Questions and answers on an antibody against an MmcQ/YjbR family DNA-binding protein

What is the target? It is an MmcQ/YjbR family DNA-binding protein, and the chain shown may be only one domain of it.
Target sequence: MADWYDVARIAAALPETDEQTPRTWRVRKKRIAWERPLRKADLAALGADAPTGDILGVRVSDEGVKLALVADDPAVYFTTPHFDGYPIVLIRLAAIEPDELEELVTEAWLTQAPATLVEKFLADVQ

Where does the antibody aim? The site is mostly helical, with a few loops. It mixes small and greasy residues (V65, L67, A68, L69, A71) with many acidic ones (E63, D72, D73, E100, E103, E107).

What is the binder? It is an antibody Fv. H: marks its heavy chain and L: its light chain; residues without a prefix belong to the target. Numbering simply counts along each chain. "The parent" is the best design so far, and it changes only when a variant replaces it.
Starting design: VH: EVQLEESGGGLVTPGGSLRLSCAASGYEINLKSMSWVRQTPEKRLEWVAFIKRDGDDTSYPDTVKGRFTISRDDAKNTLYLQMSSLQSEDTAMYYCTRGFALSSKYWGRGTTLTVSS VL: QAVVTQESALTTSPGETVTLTCRSSTGAVTIGHFANWVQEKPDHLFTGLIGATSFRHAGVPVRFSGSLIGGKAALTITGAQTEDEAIYFCALFYDNIFVFGGGTKLTVL

This is the structural model for those sequences.
Amino acid sequence: MADWYDVARIAAALPETDEQTPRTWRVRKKRIAWERPLRKADLAALGADAPTGDILGVRVSDEGVKLALVADDPAVYFTTPHFDGYPIVLIRLAAIEPDELEELVTEAWLTQAPATLVEKFLADVQ
Amino acid sequence: EVQLEESGGGLVTPGGSLRLSCAASGYEINLKSMSWVRQTPEKRLEWVAFIKRDGDDTSYPDTVKGRFTISRDDAKNTLYLQMSSLQSEDTAMYYCTRGFALSSKYWGRGTTLTVSS
Amino acid sequence: QAVVTQESALTTSPGETVTLTCRSSTGAVTIGHFANWVQEKPDHLFTGLIGATSFRHAGVPVRFSGSLIGGKAALTITGAQTEDEAIYFCALFYDNIFVFGGGTKLTVL
Repeated sequence: MADWYDVARIAAALPETDEQTPRTWRVRKKRIAWERPLRKADLAALGADAPTGDILGVRVSDEGVKLALVADDPAVYFTTPHFDGYPIVLIRLAAIEPDELEELVTEAWLTQAPATLVEKFLADVQ
Repeated sequence: EVQLEESGGGLVTPGGSLRLSCAASGYEINLKSMSWVRQTPEKRLEWVAFIKRDGDDTSYPDTVKGRFTISRDDAKNTLYLQMSSLQSEDTAMYYCTRGFALSSKYWGRGTTLTVSS
Repeated sequence: QAVVTQESALTTSPGETVTLTCRSSTGAVTIGHFANWVQEKPDHLFTGLIGATSFRHAGVPVRFSGSLIGGKAALTITGAQTEDEAIYFCALFYDNIFVFGGGTKLTVL
């Protein structure tokens, strides 16, 4: 299962991605992944079903991807009313496999990075 | 590395029964939803069974409902498809796949079922 | 039951951009159809490329992208390569089942 070391390792492999704020990763100032503990309003909305442990927020390409992730693996992926309409999914970090985490964080980077940076990344990988 | 390997296919007469197996390696099958998909001789893909990671939530199209049962044995890391009342239309190559609403990235090699007199 | 329709065949050349489409008989394809794209290469080698319309799995080349265009699901290959010659299937979710299209044979010459 994944931990914060896995998030940092995955993010460090992505071009121009930094962690200037602890446990918040950005590509050129755009947030792609961050520690997002549940707040008081989230706990009230989720009630007894509120997940415990470390929670990672990850940007996805659209709300449809969020809905598909939650439907596919509700033990791993969830959301709160705070994020309704936003292309952001919450992850129970201890429940996700590291290779699946890499898929999500890399896709977040591909959607948030400038097109020219993405082209350079693809050319270097080839 | 995730690998899926189907087995148990063969020749069956109409009305017969057969159980397919899918051995998984490189992950624990209770961590993901899984499916059986078949490709008919006409090269059409048909989704035929789905099981969620909790094991109690299953789904089937009407064409196989009541005749096919998807199950898994977490200790053996193996997915099963129990088929009964087989008909000639069930002749196909059967694949197991991992996933549901997201693309099934990993597919097995397939196992062939032939239903013929 | 819903019918999912794809082009039977398309031809492209290396380096060109090609778009495959996936149409639903019930109307416009939406994010709720969780459009999936699967590649079949010779000897029945199946690989899932795209799920939930646009989600690309790790290890899938980034030249593959998924979207909704004009009420259809679309798979776009930006800079097609000769190894992309394959049959591409889409699948759409309807309530509790996925329904596959007939597949598109992509030829890269």

How are binding and structure known? Both are computed from modelled complexes, not measured. The starting design has no pose the modelling is sure of, so its contacts can't be stated.

Is the H:A101->G variant a stronger binder than the starting design? The mutation sits in CDR-H3 and removes alanine's methyl group. What A101 touches is unclear, because the parent's pose is uncertain.
Result: No, it's a weaker binder by prediction, and the parent stays. The pose remains uncertain, so no contact explains the loss; glycine's extra flexibility in the loop is one possible reason.

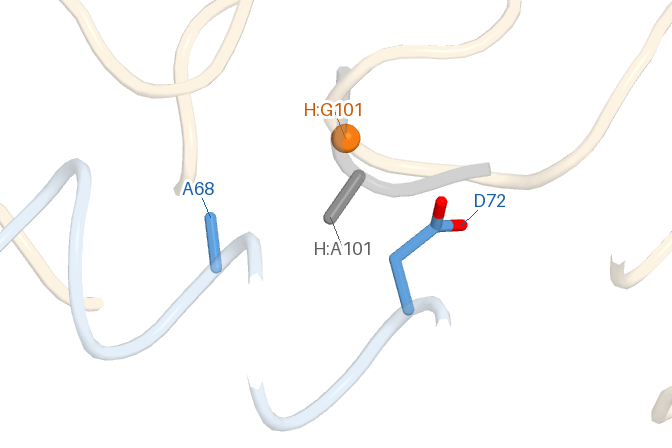
Close-up of H:A101->G with the old side chain in gray, the new one in orange, and target residues A68 and D72 in blue. Only one of the repeated predictions is pictured each time, with dashes for its possible hydrogen bonds; the discussion ignores those that don't recur across predictions.

Is this binder a worse binder after H:K52->Q + L:I31->L + L:G32->Y than the running best is? The first mutation is in CDR-H2, the other two in CDR-L1. The old residues' contacts are again unknown.
Result: No, it is predicted to bind better, and all three mutations carry forward. H:Q52 now rests against P74, L:L31 against D62, and L:Y32 hydrogen-bonds to E63 while covering L67. A tyrosine can offer both polar and aromatic contact, which probably suits this mixed surface, but the three changes can't be ranked separately.

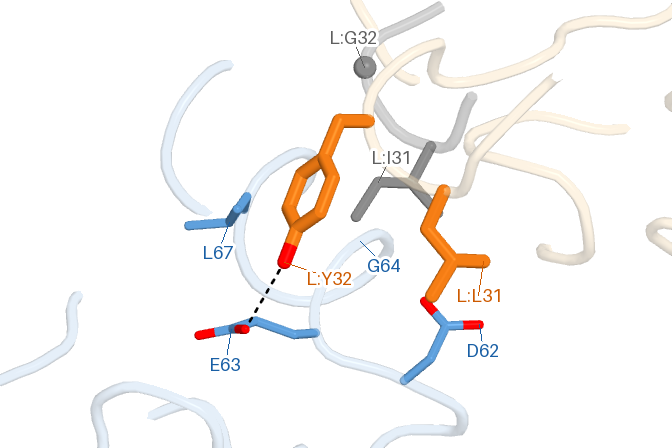
Close-up of L:I31->L and L:G32->Y, with target residues D62, E63, G64 and L67.

Suppose H:L102->E were present. Would this binder become a poorer binder of the target? In the parent, this CDR-H3 leucine nestles against A68 and L69, and its backbone hydrogen-bonds to D72.
Result: Yes, a much poorer one by prediction, so the parent stays. The modelling no longer gives a trustworthy pose. The likely reason is that a charged side chain can't replace leucine's greasy contact.

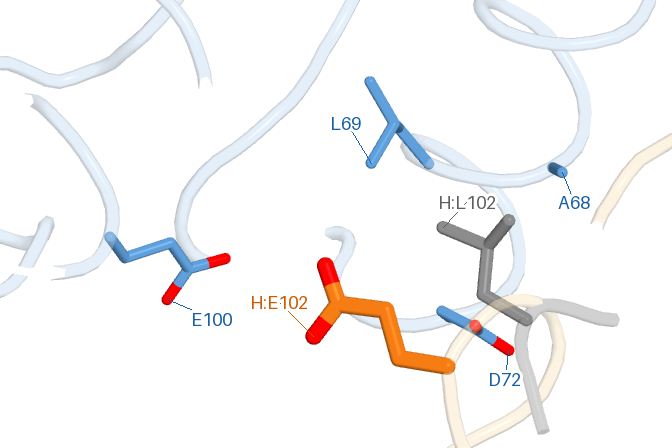
Close-up of H:L102->E, with target residues A68, L69, D72 and E100.

Does H:L102->D strengthen how the binder holds onto the target? The same leucine, with the same contacts to A68, L69 and D72, gives way to a shorter acid.
Result: No, predicted binding gets much weaker, and the parent is kept. The pose is again unreliable. Aspartate is also charged and lacks leucine's greasy bulk, which probably explains the loss.

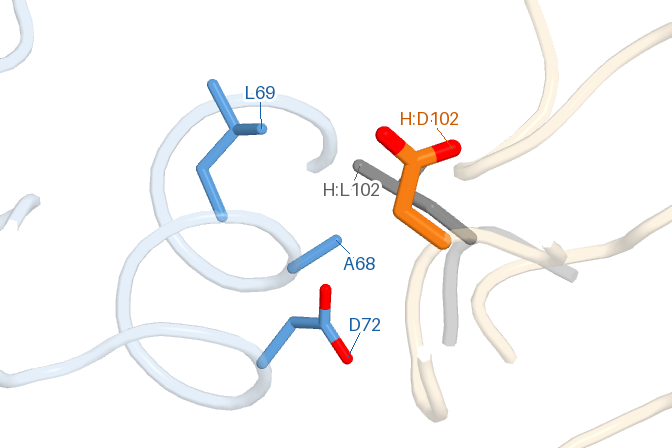
Close-up of H:L102->D, with target residues A68, L69 and D72.

Quick sanity check on L:A58->P: gain, loss, or wash? This CDR-L2 alanine lies against E103 in the parent.
Result: Loss, by prediction, so the mutation is dropped. The contact with E103 can't be confirmed in the variant, whose pose is uncertain. Proline's rigid ring may force the loop into a less suitable shape.

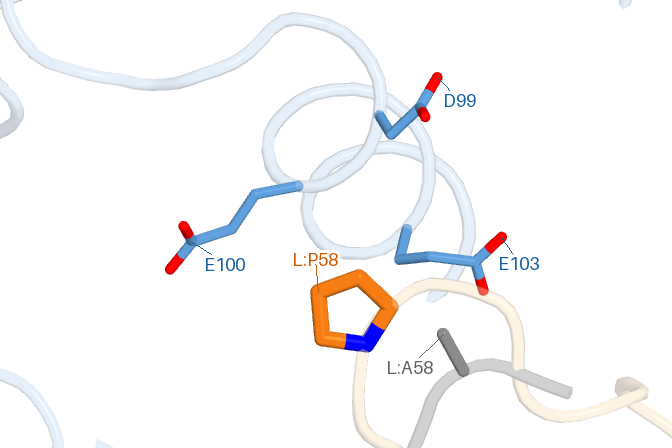
Close-up of L:A58->P, with target residues D99, E100 and E103.

Should H:R53->N + H:G99->P + L:L31->T go into the affinity-maturation round? In the parent, H:R53 (CDR-H2) lies along A75, H:G99 (CDR-H3) only grazes D72, and L:L31 (CDR-L1) rests on D62.
Result: No; together they seem to undermine predicted binding, and none carries forward. No dependable pose remains. Losing arginine's long, positively charged side chain near an acidic surface may contribute, but this combination can't show which mutation does the harm.

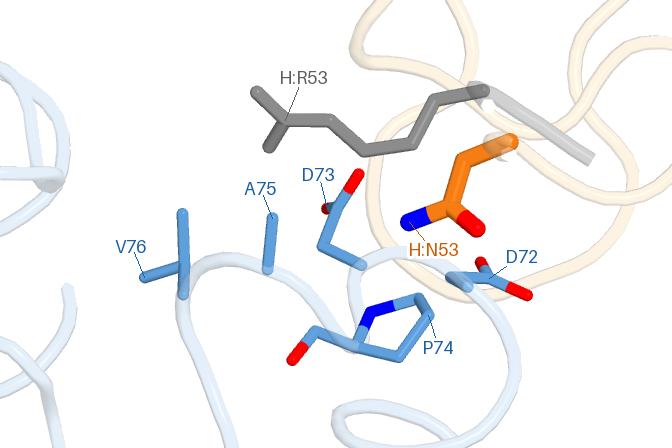
Close-up of H:R53->N, the variant laid onto the earlier design's pose, with target residues D72, D73, P74, A75 and V76.

Is the H:R53->E variant a stronger binder? Here the CDR-H2 arginine beside A75 changes alone, and its charge flips from positive to negative.
Result: No, it's a much weaker binder by prediction, and the parent stays. The pose can't be relied on. Glutamate probably suffers repulsion from the target's nearby acids, such as D72 and D73.

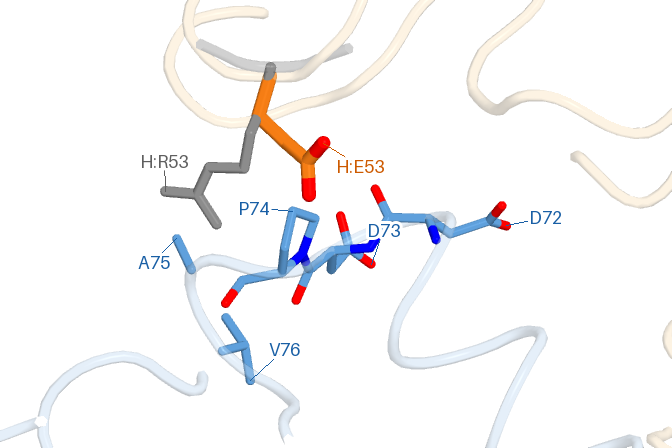
Close-up of H:R53->E, the variant laid onto the earlier design's pose, with target residues D72, D73, P74, A75 and V76.

Is this binder a worse binder after H:G99->P than the running best is? This CDR-H3 glycine makes only marginal contact with D72.
Result: Yes, it is predicted to bind worse, so the glycine stays. With no clear pose and so little contact to lose, the contacts don't explain much. Proline's stiffness in a loop that holds a flexible glycine is a plausible reason.

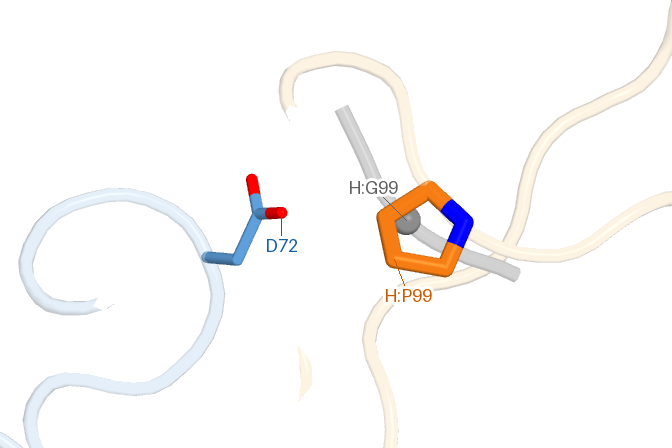
Close-up of H:G99->P, with target residue D72.

Suppose L:L31->E were present. Would this binder become a poorer binder of the target? The CDR-L1 leucine touches D62 in the parent.
Result: Yes, a poorer one by prediction, and the leucine is kept. The variant's pose is uncertain. A negative side chain placed near D62 is likely to be repelled.

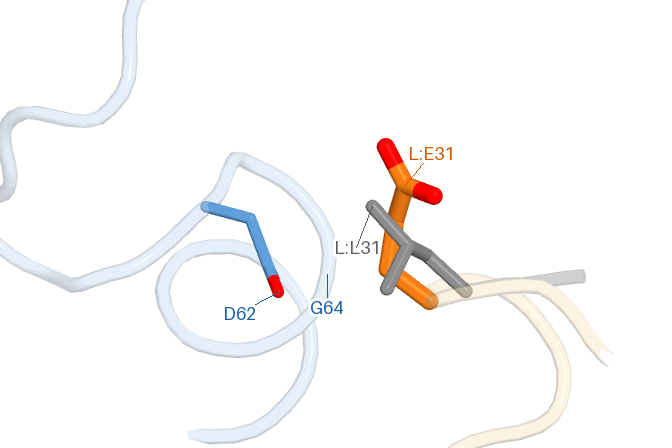
Close-up of L:L31->E, with target residues D62 and G64.

Does H:D57->S strengthen how the binder holds onto the target? This aspartate is in CDR-H2 but has no lasting contact with the target.
Result: Yes, it strengthens predicted binding, and the serine joins the parent. Serine makes no lasting contact either, so the contacts don't explain the gain. Removing a negative charge from a binder that faces an acidic surface may help at a distance.

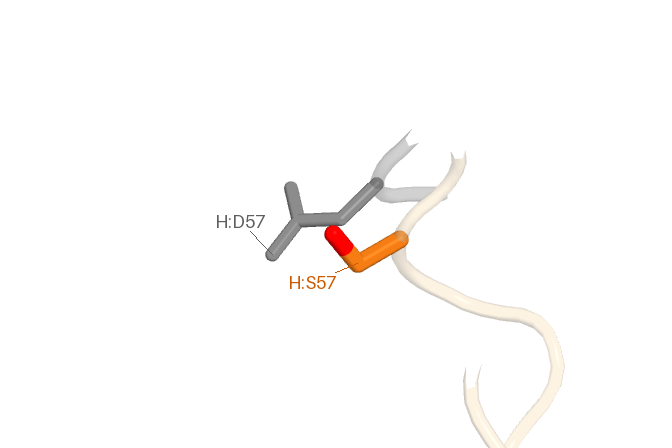
Close-up of H:D57->S, where no target residue is close enough to be drawn.

Quick sanity check on L:F98->P: gain, loss, or wash? This phenylalanine is in CDR-L3 and has no lasting contact with the target.
Result: Gain, by prediction, and the proline carries forward. It doesn't touch the target either. The one new contact is on the other chain, where H:R53 now reaches V76, and nothing in the contacts shows how the mutation would cause that.

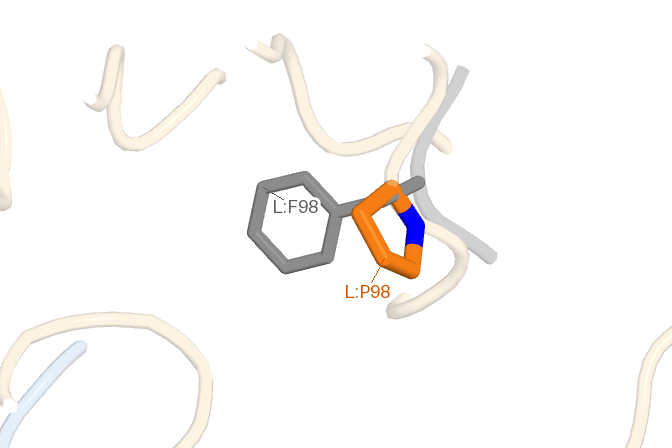
Close-up of L:F98->P, where no target residue is close enough to be drawn.

Should L:N96->Y go into the affinity-maturation round? The asparagine, also in CDR-L3, makes no lasting contact with the target.
Result: Yes; it seems to boost predicted binding, and the tyrosine joins the parent. It now sits against A71. The larger aromatic side chain probably gains by covering a small, nonpolar residue that asparagine leaves untouched.

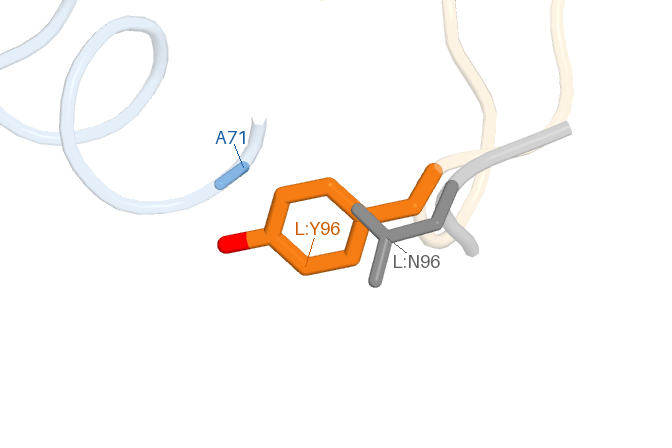
Close-up of L:N96->Y, with target residue A71.

Is the H:L102->A variant a stronger binder? In the current parent, the CDR-H3 leucine contacts L69, and its backbone hydrogen-bonds to D72. Alanine is nonpolar too, but much smaller.
Result: No, it's a far weaker binder by prediction, and the leucine stays. The pose is no longer reliable. Since alanine adds no charge, the missing greasy bulk is the likelier problem.

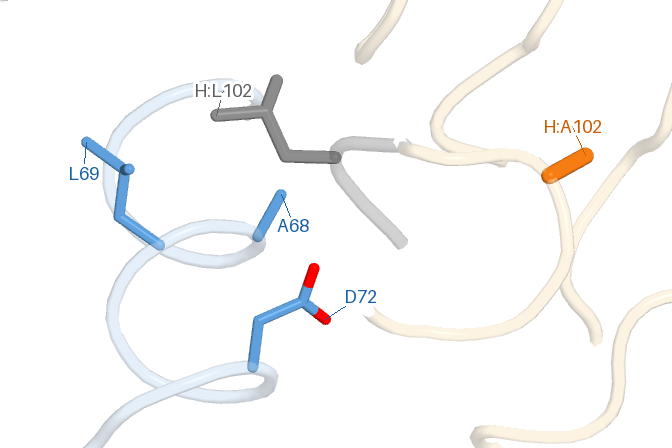
Close-up of H:L102->A, the variant laid onto the earlier design's pose, with target residues A68, L69 and D72.

Is this binder a worse binder after H:E28->D + H:D54->N + H:A101->G than the running best is? H:E28 (CDR-H1) and H:D54 (CDR-H2) have no lasting target contact. H:A101 (CDR-H3) touches A68, and its backbone hydrogen-bonds to D72.
Result: Yes, it is predicted to bind far worse, and all three are dropped. The pose shifts: H:G101 only brushes A68, while H:Q52 loses P74, H:R53 loses A75 and H:L102 loses its backbone bond to D72. A loosened CDR-H3 may be involved, but the combination doesn't single out a culprit.

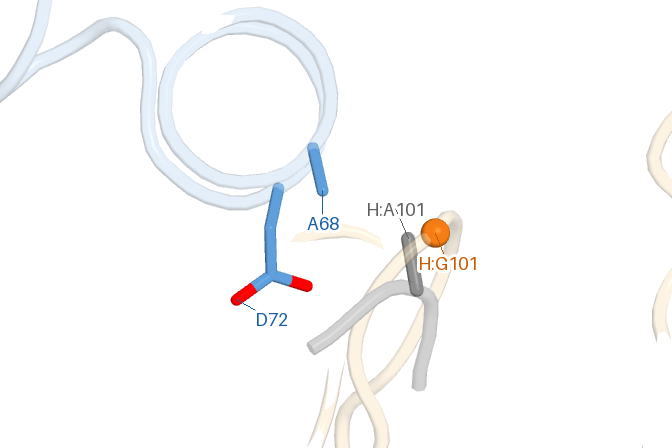
Close-up of H:A101->G, with target residues A68 and D72.

Suppose H:A101->G were present. Would this binder become a poorer binder of the target? Now the mutation stands alone, in a parent where H:A101 touches A68 and its backbone hydrogen-bonds to D72.
Result: Yes, a far poorer one by prediction, so the alanine stays. H:G101 has only a slight contact with D72. H:K32 gains a salt bridge with D73, but H:R53 loses its contact with D73 and its hydrogen bond to the backbone of A95, and L:Y32 loses packing against E63. Glycine's missing methyl and added flexibility probably cost this loop its fit.

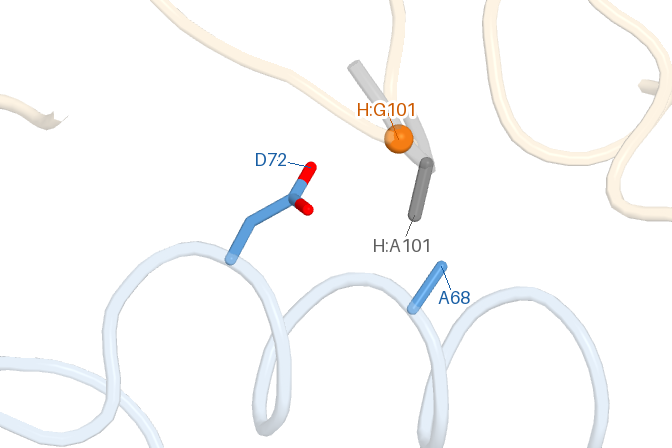
Close-up of H:A101->G in the later parent, with target residues A68 and D72.

Does L:L31->I + L:Y32->G + L:F55->Y strengthen how the binder holds onto the target? In CDR-L1, L:L31 touches D62, while L:Y32 hydrogen-bonds to E63 and covers L67. In CDR-L2, L:F55 lies against E103 and E107.
Result: No, predicted binding gets much weaker, and the parent stands. L:I31 moves to E63 and G64, L:Y55 touches V65 and E107, and L:G32 holds nothing. L:S54 gains a hydrogen bond to D62, but L:A58 loses its backbone bond to E103 and L:V62 its contact with Q126. Glycine can't replace tyrosine's side-chain contacts, a likely factor, though the three effects aren't separated.

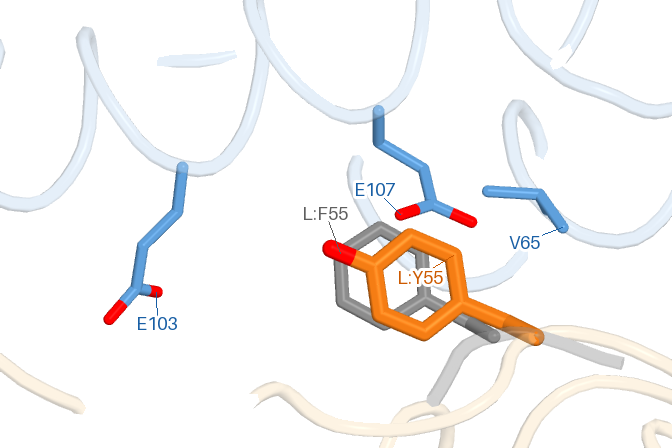
Close-up of L:F55->Y, with target residues V65, E103 and E107.

Which design is the overall best? It is the last parent, carrying H:K52->Q, H:D57->S, L:I31->L, L:G32->Y, L:N96->Y and L:F98->P. It is predicted to bind far better than the starting design, with moderate confidence in its interface.
Final design: VH: EVQLEESGGGLVTPGGSLRLSCAASGYEINLKSMSWVRQTPEKRLEWVAFIQRDGDSTSYPDTVKGRFTISRDDAKNTLYLQMSSLQSEDTAMYYCTRGFALSSKYWGRGTTLTVSS VL: QAVVTQESALTTSPGETVTLTCRSSTGAVTLYHFANWVQEKPDHLFTGLIGATSFRHAGVPVRFSGSLIGGKAALTITGAQTEDEAIYFCALFYDYIPVFGGGTKLTVL

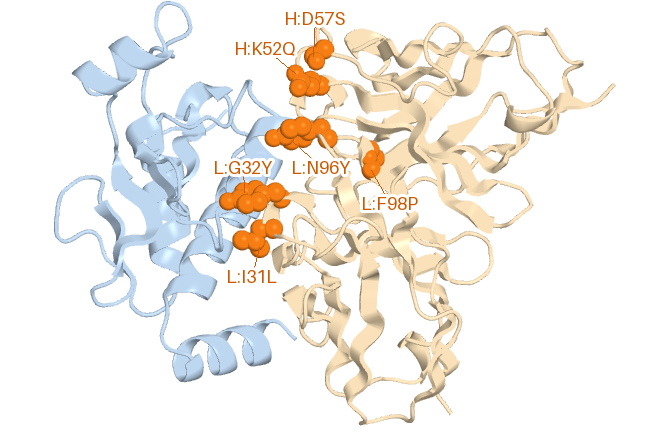
The whole final complex, target in pale blue and binder in pale orange, with the side chains that differ from the start as orange spheres.

What does this target want from a binder? The predictions favor a greasy, full-sized residue at H:102, facing L69: glutamate, aspartate and alanine all lose heavily there. They favor alanine over glycine at H:101, beside A68 and D72. H:53 favors a long, positive side chain, which in the final model pairs with D73; glutamate fails badly, while asparagine was tried only in company.

On the light chain, an aromatic residue at L:96 is favored over A71. Tyrosine at L:32, bonding to E63 and covering L67, looks valuable, though it was only ever changed alongside others. L:31 favors leucine over glutamate; the evidence on isoleucine and threonine is mixed with other changes. L:F34, set against G64, L67 and A68, and L:F55, against E103 and E107, add aromatic surface in the final model, but L:F34 was never tested and L:F55 never alone.

What is best avoided? New negative charges at contact positions facing this acidic site, and proline at H:99 or L:58. Proline isn't bad everywhere, since L:98 favors it. That gain and the one from serine at H:57 come without direct contacts, so they are the hardest to turn into rules.